Designing a minibinder for secondary thiamine-phosphate synthase

The starting design is a 94-residue minibinder that rests mainly its first two helices against the target, a secondary thiamine-phosphate synthase enzyme from Parmeliaceae. All structures and binding outcomes here are computed, and none has been tested experimentally.

Target: MATTYTQHHLTLPSLGRGSHLVTDHIVSSLPQISGIKCGLLHLFLQHTSCALSMNENWDDDVRADMSDALDGIVKEDKAGKGIYRHDAEGSDDMPAHIKSSLIGASVSVPISNGKLATGTWQGIWFLEFRNMKQRRKVLATIQGEKM

Starting binder: DFDELFRKSREFNERRAAGEGGGRLSPEAKRILRRMLDRVAAARDPDADLSDPDINPANADADRGELLQLVSPAAAPEVDRLFDQAREIMRRAQ

Here is the predicted structure of the unmutated complex.
Amino acid sequence: MATTYTQHHLTLPSLGRGSHLVTDHIVSSLPQISGIKCGLLHLFLQHTSCALSMNENWDDDVRADMSDALDGIVKEDKAGKGIYRHDAEGSDDMPAHIKSSLIGASVSVPISNGKLATGTWQGIWFLEFRNMKQRRKVLATIQGEKM
Amino acid sequence: DFDELFRKSREFNERRAAGEGGGRLSPEAKRILRRMLDRVAAARDPDADLSDPDINPANADADRGELLQLVSPAAAPEVDRLFDQAREIMRRAQ
């Protein structure tokens, strides 16, 4: 039984605050996926103020609505009312940490016959919660039976 | 291939949301595009239940006509290209 485990450091594009569909970037960055007959891709976001998720992959309104809804749930203290003890790094910082913990820092995606085994309407989301663009790092682990 | 068609249809929607070709698609126009993609997926799936008129590939031409009524004339050439590609994929799957 030929099983492989490989690990790859990825850097996402410089993406602004919002919910972003990143499936194509991830797949193009990991040609090793095509060598896996049956396995798993694990993505781990190496930052604490953004998130990874699996979600709808066609309609950008879904991504815009998600970001707006999360801002409605986790309020930013723009008026300086003292909502958060952690306030030294800008009004967007503590809300970003909260949203990061609410969504999560990792996803696991099955690999079948050299492709991600996602549903037709399913893709990989990266959610940036800070106001400044940053290049976020992702650690990808690929494991499974070789083709 | 299907992945390319899916990506092109997503890009079509995103360009309209950005104001190109007559502006944002209505919810009904988006539903028709999604239905087109479901029909192509069904044509490639040997287990699909083609008695469902919403996924039966034979109904795709009606979808094209309906979408053309919901978009501006500026968008029509790209609609035609998307549906031509969809039809070719479905034809090859038979």

Both helices pack against the target's loop residues Trp58 and Trp121, while nearby salt bridges reach its Asp24, Asp59, Asp61, Arg63 and Lys115. Each mutant is made from the best design so far and compared with it. Mutations are always in the binder.

1. N13K, A17V and R34Y alter both helices. Asn13 packs on target Trp58 and hydrogen-bonds to Asp60, which Ala17 grazes, while Arg34 lies against both target tryptophans. Would these mutations hurt binding? Result: Yes, they are predicted to hurt badly. No reliable pose emerges, so the cause is uncertain, though lysine may fit the asparagine's site poorly.

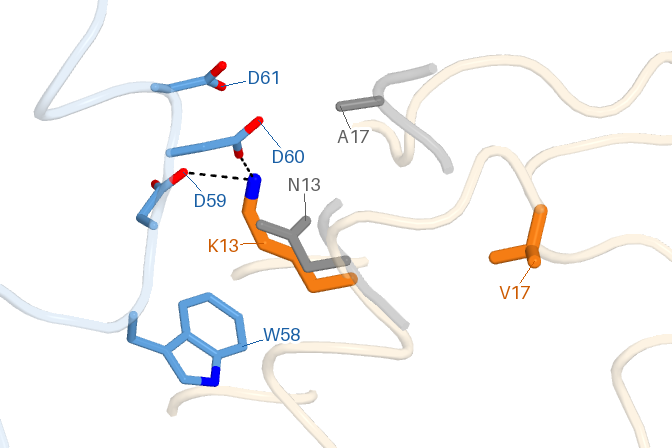
N13K and A17V near target Trp58 and Asp60, with old side chains gray, new ones orange and target residues blue. These views use one predicted model apiece and draw its polar contacts as dashes; the description keeps to bonds found in a majority of the models.

2. F2V and R7K change helix 1, where Phe2 packs on target Thr120 and Arg7 pairs with Asp24. L33Q replaces a helix 2 leucine resting on target Trp58. Does this damage binding? Result: It does; predicted binding suffers. Lys7 and Gln33 keep their partners, but Val2 hardly reaches Thr120, and binder Phe6 and Asn13 stop packing on Trp58. New salt bridges to target Asp60 apparently cannot offset the looser packing.

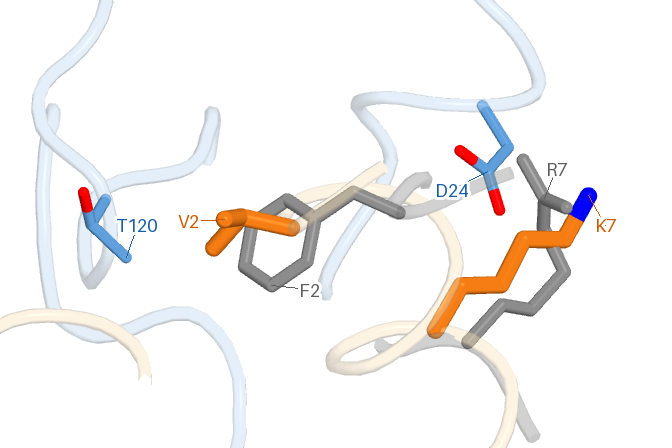
R7K and F2V beside target Asp24 and Thr120.

3. S9V replaces a helix 1 hydrogen bond to target Trp58, and R24K changes a loop arginine paired with Asp61. K30D alters a helix 2 lysine that packs on Trp58 and bridges Asp59 and Asp61. Is this a stronger or weaker candidate? Result: Weaker, the prediction suggests. Val9 packs on Trp58 and Lys24 keeps its bridge. Asp30 hydrogen-bonds to Trp58 but loses both salt bridges, and binder Asn13 loses its contacts. A negative charge probably suits this acidic patch poorly.

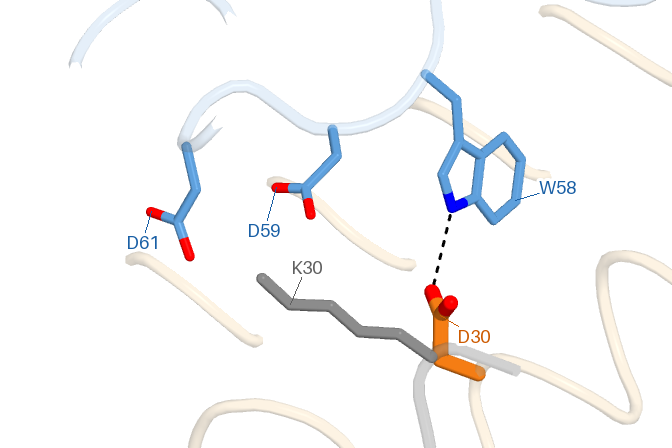
K30D beside target Trp58, Asp59 and Asp61.

4. R24F, L33R and R34L replace, respectively, a salt bridge to target Asp61, packing on Trp58, and packing on both tryptophans. Are they a help, a hindrance or neither? Result: A major hindrance to predicted binding. The model finds no convincing pose. Losing a charge pair while pushing a charge into a hydrophobic contact could explain it.

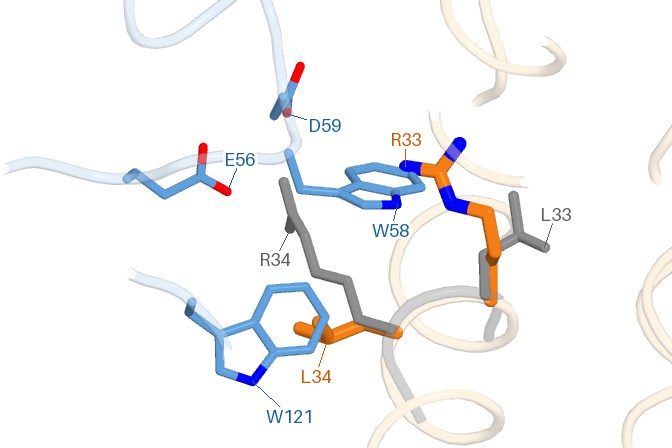
R34L and L33R overlaid on the earlier design's pose, near target Trp58 and Trp121.

5. A17P changes the alanine grazing target Asp60, K30L the lysine bridging Asp59 and Asp61, and L33F the leucine on Trp58. Is the effect on affinity enhancing, neutral or detrimental? Result: Strongly detrimental, as modelled. Phe33 still packs on Trp58, but Leu30 only brushes it and forms no salt bridges. Pro17 has no lasting contact, and binder Ser9 and Asn13 lose their hydrogen bonds, perhaps because proline distorts helix 1.

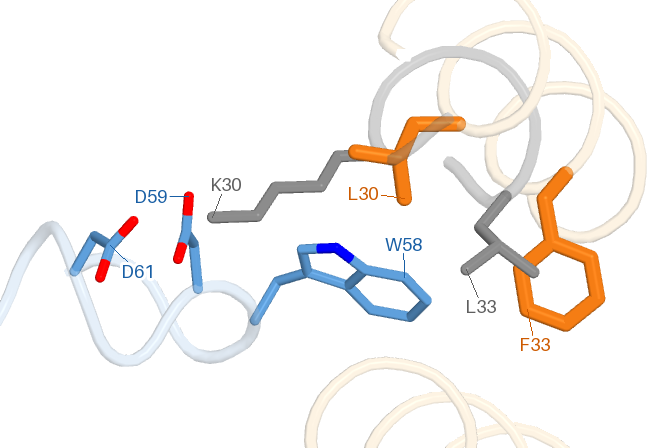
K30L and L33F beside target Trp58, Asp59 and Asp61.

6. F6Y changes a helix 1 ring touching target Asn57, Trp58, Thr120 and Trp121. R10P replaces an arginine that packs on Leu21 and Trp58 and pairs with Asp24, while D38P replaces a helix 2 hydrogen bond to Trp121. Does this mutant lose affinity? Result: Yes, a large loss is predicted. No dependable pose appears. Prolines plausibly disrupt both helices, so the tyrosine cannot be judged separately.

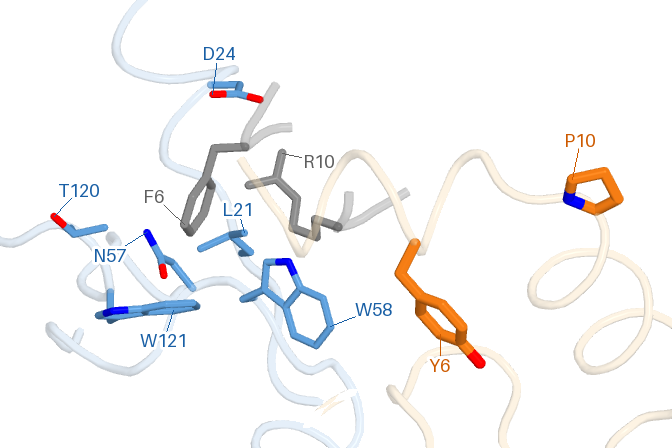
F6Y and R10P overlaid on the earlier design's pose, near target Asp24, Trp58 and Trp121.

7. F2R, R7Q and D38S replace packing on target Thr120, a salt bridge to Asp24 and a hydrogen bond to Trp121. Would they hurt how the binder sticks? Result: Yes, they are expected to. Each new side chain only skims its partner. Glutamine lacks the charge to pair with Asp24, and serine is probably too short to engage Trp121.

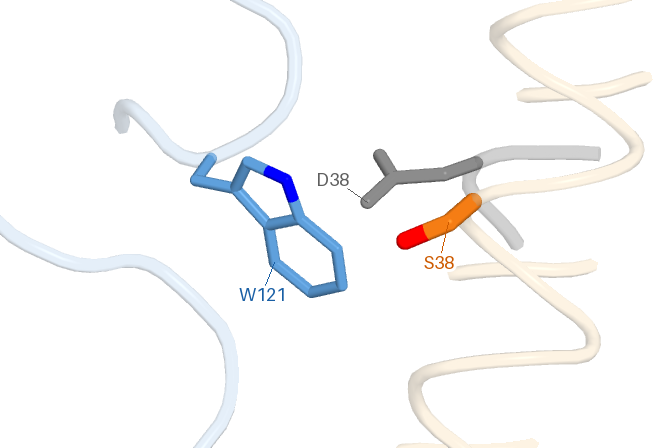
D38S beside target Trp121.

8. F6M, L33R and L37K replace three hydrophobic residues on target Trp58, of which Phe6 and Leu37 also touch Trp121. Does this damage binding? Result: It does; computed binding suffers severely. No trustworthy pose results. Burying two charges while removing an aromatic ring likely undermines the core of the interface.

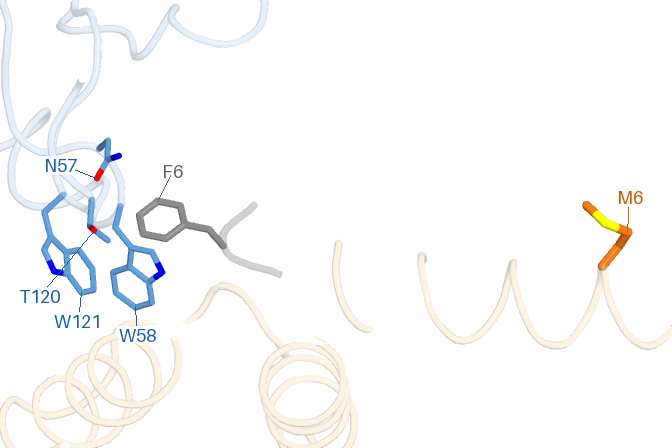
F6M overlaid on the earlier design's pose, among target Asn57, Trp58, Thr120 and Trp121.

9. R10Q replaces the arginine touching target Leu21, Trp58 and Asp24. R44A in helix 2 and D54A in a loop change residues with no lasting target contact. Is this a stronger or weaker candidate? Result: Weaker, according to the model. Gln10 hydrogen-bonds to the backbone of target Asn57 but loses the arginine's packing and salt bridge, the likeliest cause. Binder Asp38 also loses its hydrogen bond, and new bridges to target Asp60 do not compensate.

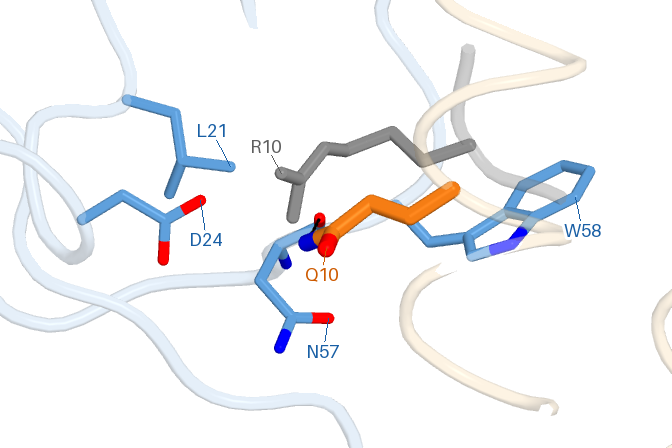
R10Q among target Leu21, Asp24, Asn57 and Trp58.

10. S72D in a loop, with Q85E and A93S in helix 4, changes residues that make no sustained target contact. Are they a help, a hindrance or neither? Result: Neither, really; predicted binding is about the same. The replacements also stay clear of the target, which probably explains why. The starting design remains the best so far.

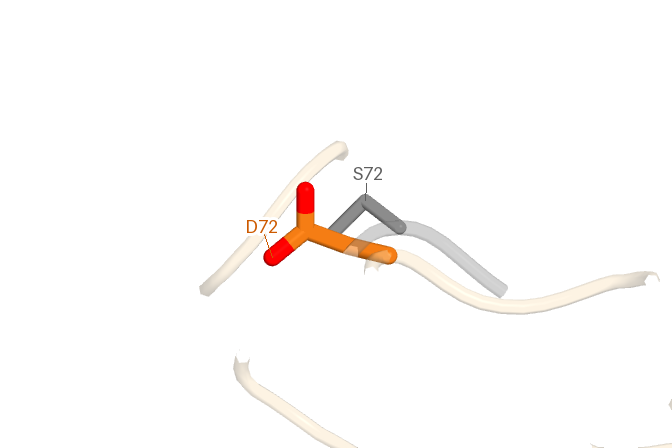
S72D, with no target residue close enough to show.

11. A17S changes the alanine grazing target Asp60, R34K the arginine on both tryptophans, and D49E a loop residue with no steady contact. Is the effect enhancing, neutral or detrimental? Result: Enhancing for predicted affinity. Ser17 hydrogen-bonds to Asp60, and Lys34 keeps the packing while bridging target Asp59. Glu49 forms a backbone hydrogen bond with Trp121, on which binder Ser51 now packs. Together these gains seem to outweigh a lost hydrogen bond from binder Asp38. All three mutations are carried forward.

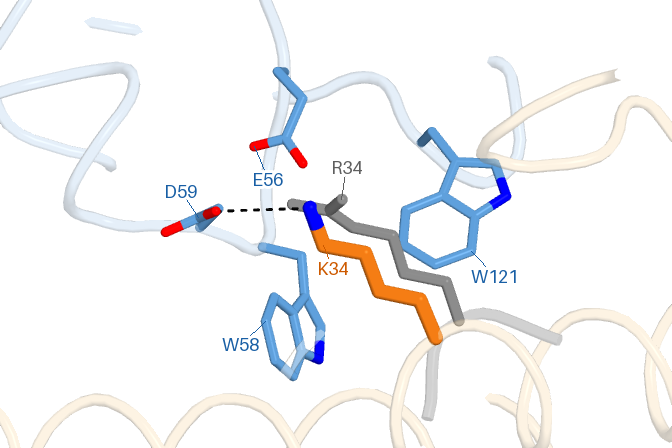
R34K among target Glu56, Trp58, Asp59 and Trp121.

12. S9V and R24K again alter the hydrogen bond to target Trp58 and the bridge to Asp61. K34R changes the lysine touching both tryptophans and Asp59. Does this mutant lose affinity? Result: Yes, the predicted loss is large. Lys24 and Arg34 keep their partners, but Val9 only packs. Binder Glu14 loses its packing on Asp60, and Leu37 slips off Trp58. These modest shifts do not fully explain so large a drop.

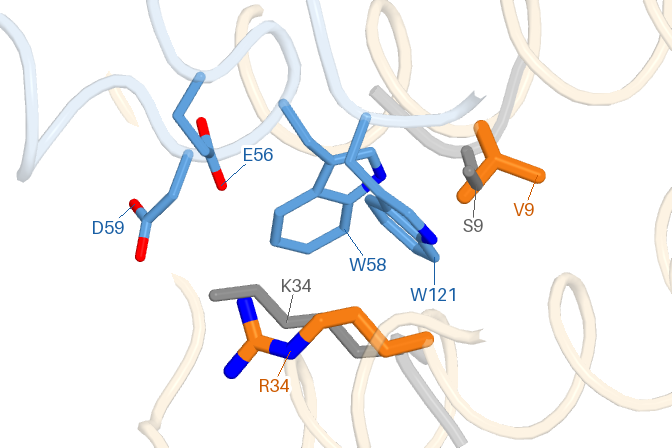
K34R and S9V near target Trp58, Asp59 and Trp121.

13. K34R changes that same lysine, while D38I and the loop mutation L50Y replace residues that only brush target Trp121. Would they hurt binding? Result: Yes, they are predicted to. Ile38 packs on Trp121, but Tyr50 makes no lasting contact and binder Ser51 loses its packing. Arg34 pairs with target Glu56 and leaves Trp58 and Asp59. Poorer overall coverage of the tryptophans may be responsible.

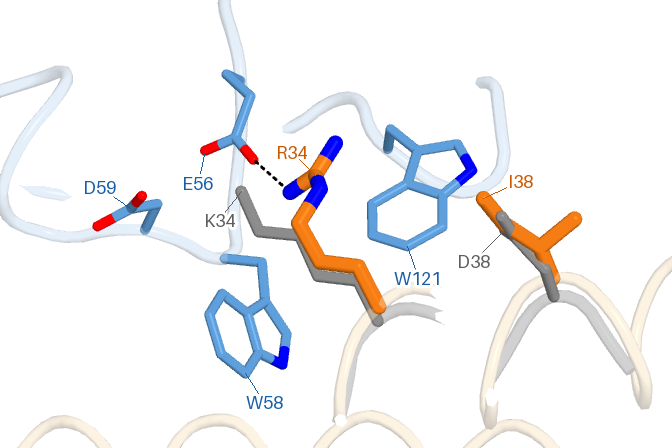
K34R and D38I near target Glu56, Trp58 and Trp121.

14. R16A, R44E and A75Q, in helices 1, 2 and 4, replace residues without steady target contacts. Does this damage binding? Result: It doesn't; predicted binding is stable. The new residues also stay off the target, so their charges probably matter little. The mutations are not kept.

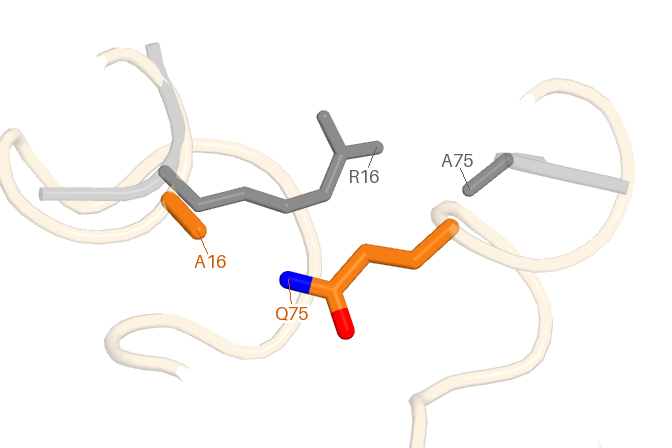
R16A and A75Q, with no target residue near enough to draw.

15. S9M replaces the hydrogen bond to target Trp58, and S51V a loop serine on Trp121. E14Y changes a helix 1 glutamate that packs on Asp60 and pairs with Arg63. Is this a stronger or weaker candidate? Result: Much weaker, as predicted. No credible pose emerges. Bulkier side chains may crowd the interface while removing polar links.

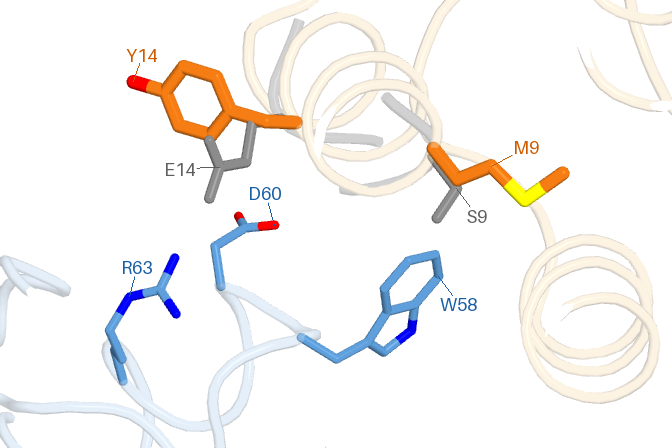
E14Y and S9M near target Trp58, Asp60 and Arg63.

16. A18R changes a helix 1 residue with no steady contact. L33M and L37I replace the leucines on target Trp58, the second also touching Trp121. Are they a help, a hindrance or neither? Result: A help to predicted binding. Arg18 stays off the target, Met33 packs on Trp58, and Ile37 keeps only Trp121. Binder Lys34 switches from target Asp59 to Glu56, Asp38 regains its hydrogen bond, and Glu49 packs on Gly119. Reshaped hydrophobic packing may seat the binder better. All three mutations are kept.

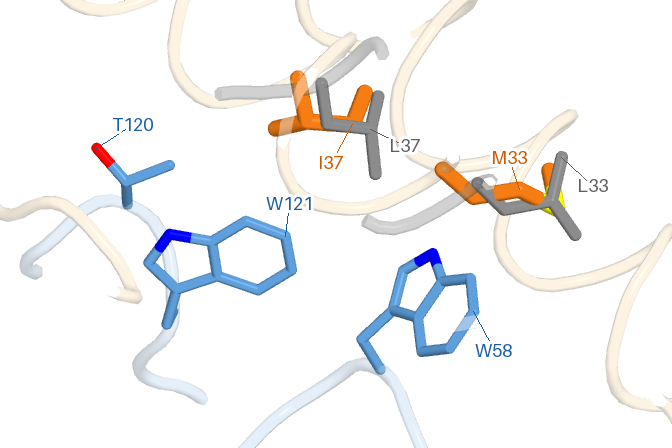
L37I and L33M near target Trp58, Thr120 and Trp121.

The best design overall is mutant 16, carrying A17S, A18R, L33M, R34K, L37I and D49E. Its interface is confidently modelled, and its predicted binding is far better than the starting design's.

Final binder: DFDELFRKSREFNERRSRGEGGGRLSPEAKRIMKRMIDRVAAARDPDAELSDPDINPANADADRGELLQLVSPAAAPEVDRLFDQAREIMRRAQ

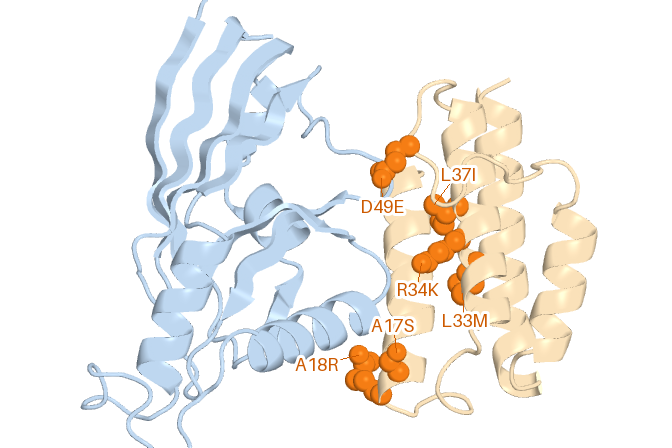
The final complex, with the target pale blue, the binder pale orange and side chains that differ from the start as orange spheres.

The predictions favor a binder that wraps the target's Trp58 and Trp121 with an aromatic ring at position 6, aliphatic hydrophobic side chains at 33 and 37, and lysine at 34. Binder Phe2 covers target Thr120, while Asp38, Glu49 and Ser51 add contacts around Trp121.

Around this core, they favor positive charges at binder positions 7 and 10 for target Asp24, and at 24 and 30 for Asp59 and Asp61. Binder Glu14 complements target Arg63, and small polar residues at 9, 13 and 17 hydrogen-bond to Trp58 and Asp60. Because mutations come in threes, each individual preference is an inference. The predictions argue against prolines in the contact helices, charges at 33 or 37, nonpolar replacements for Ser9, and removing the positive charge at 10 or 30.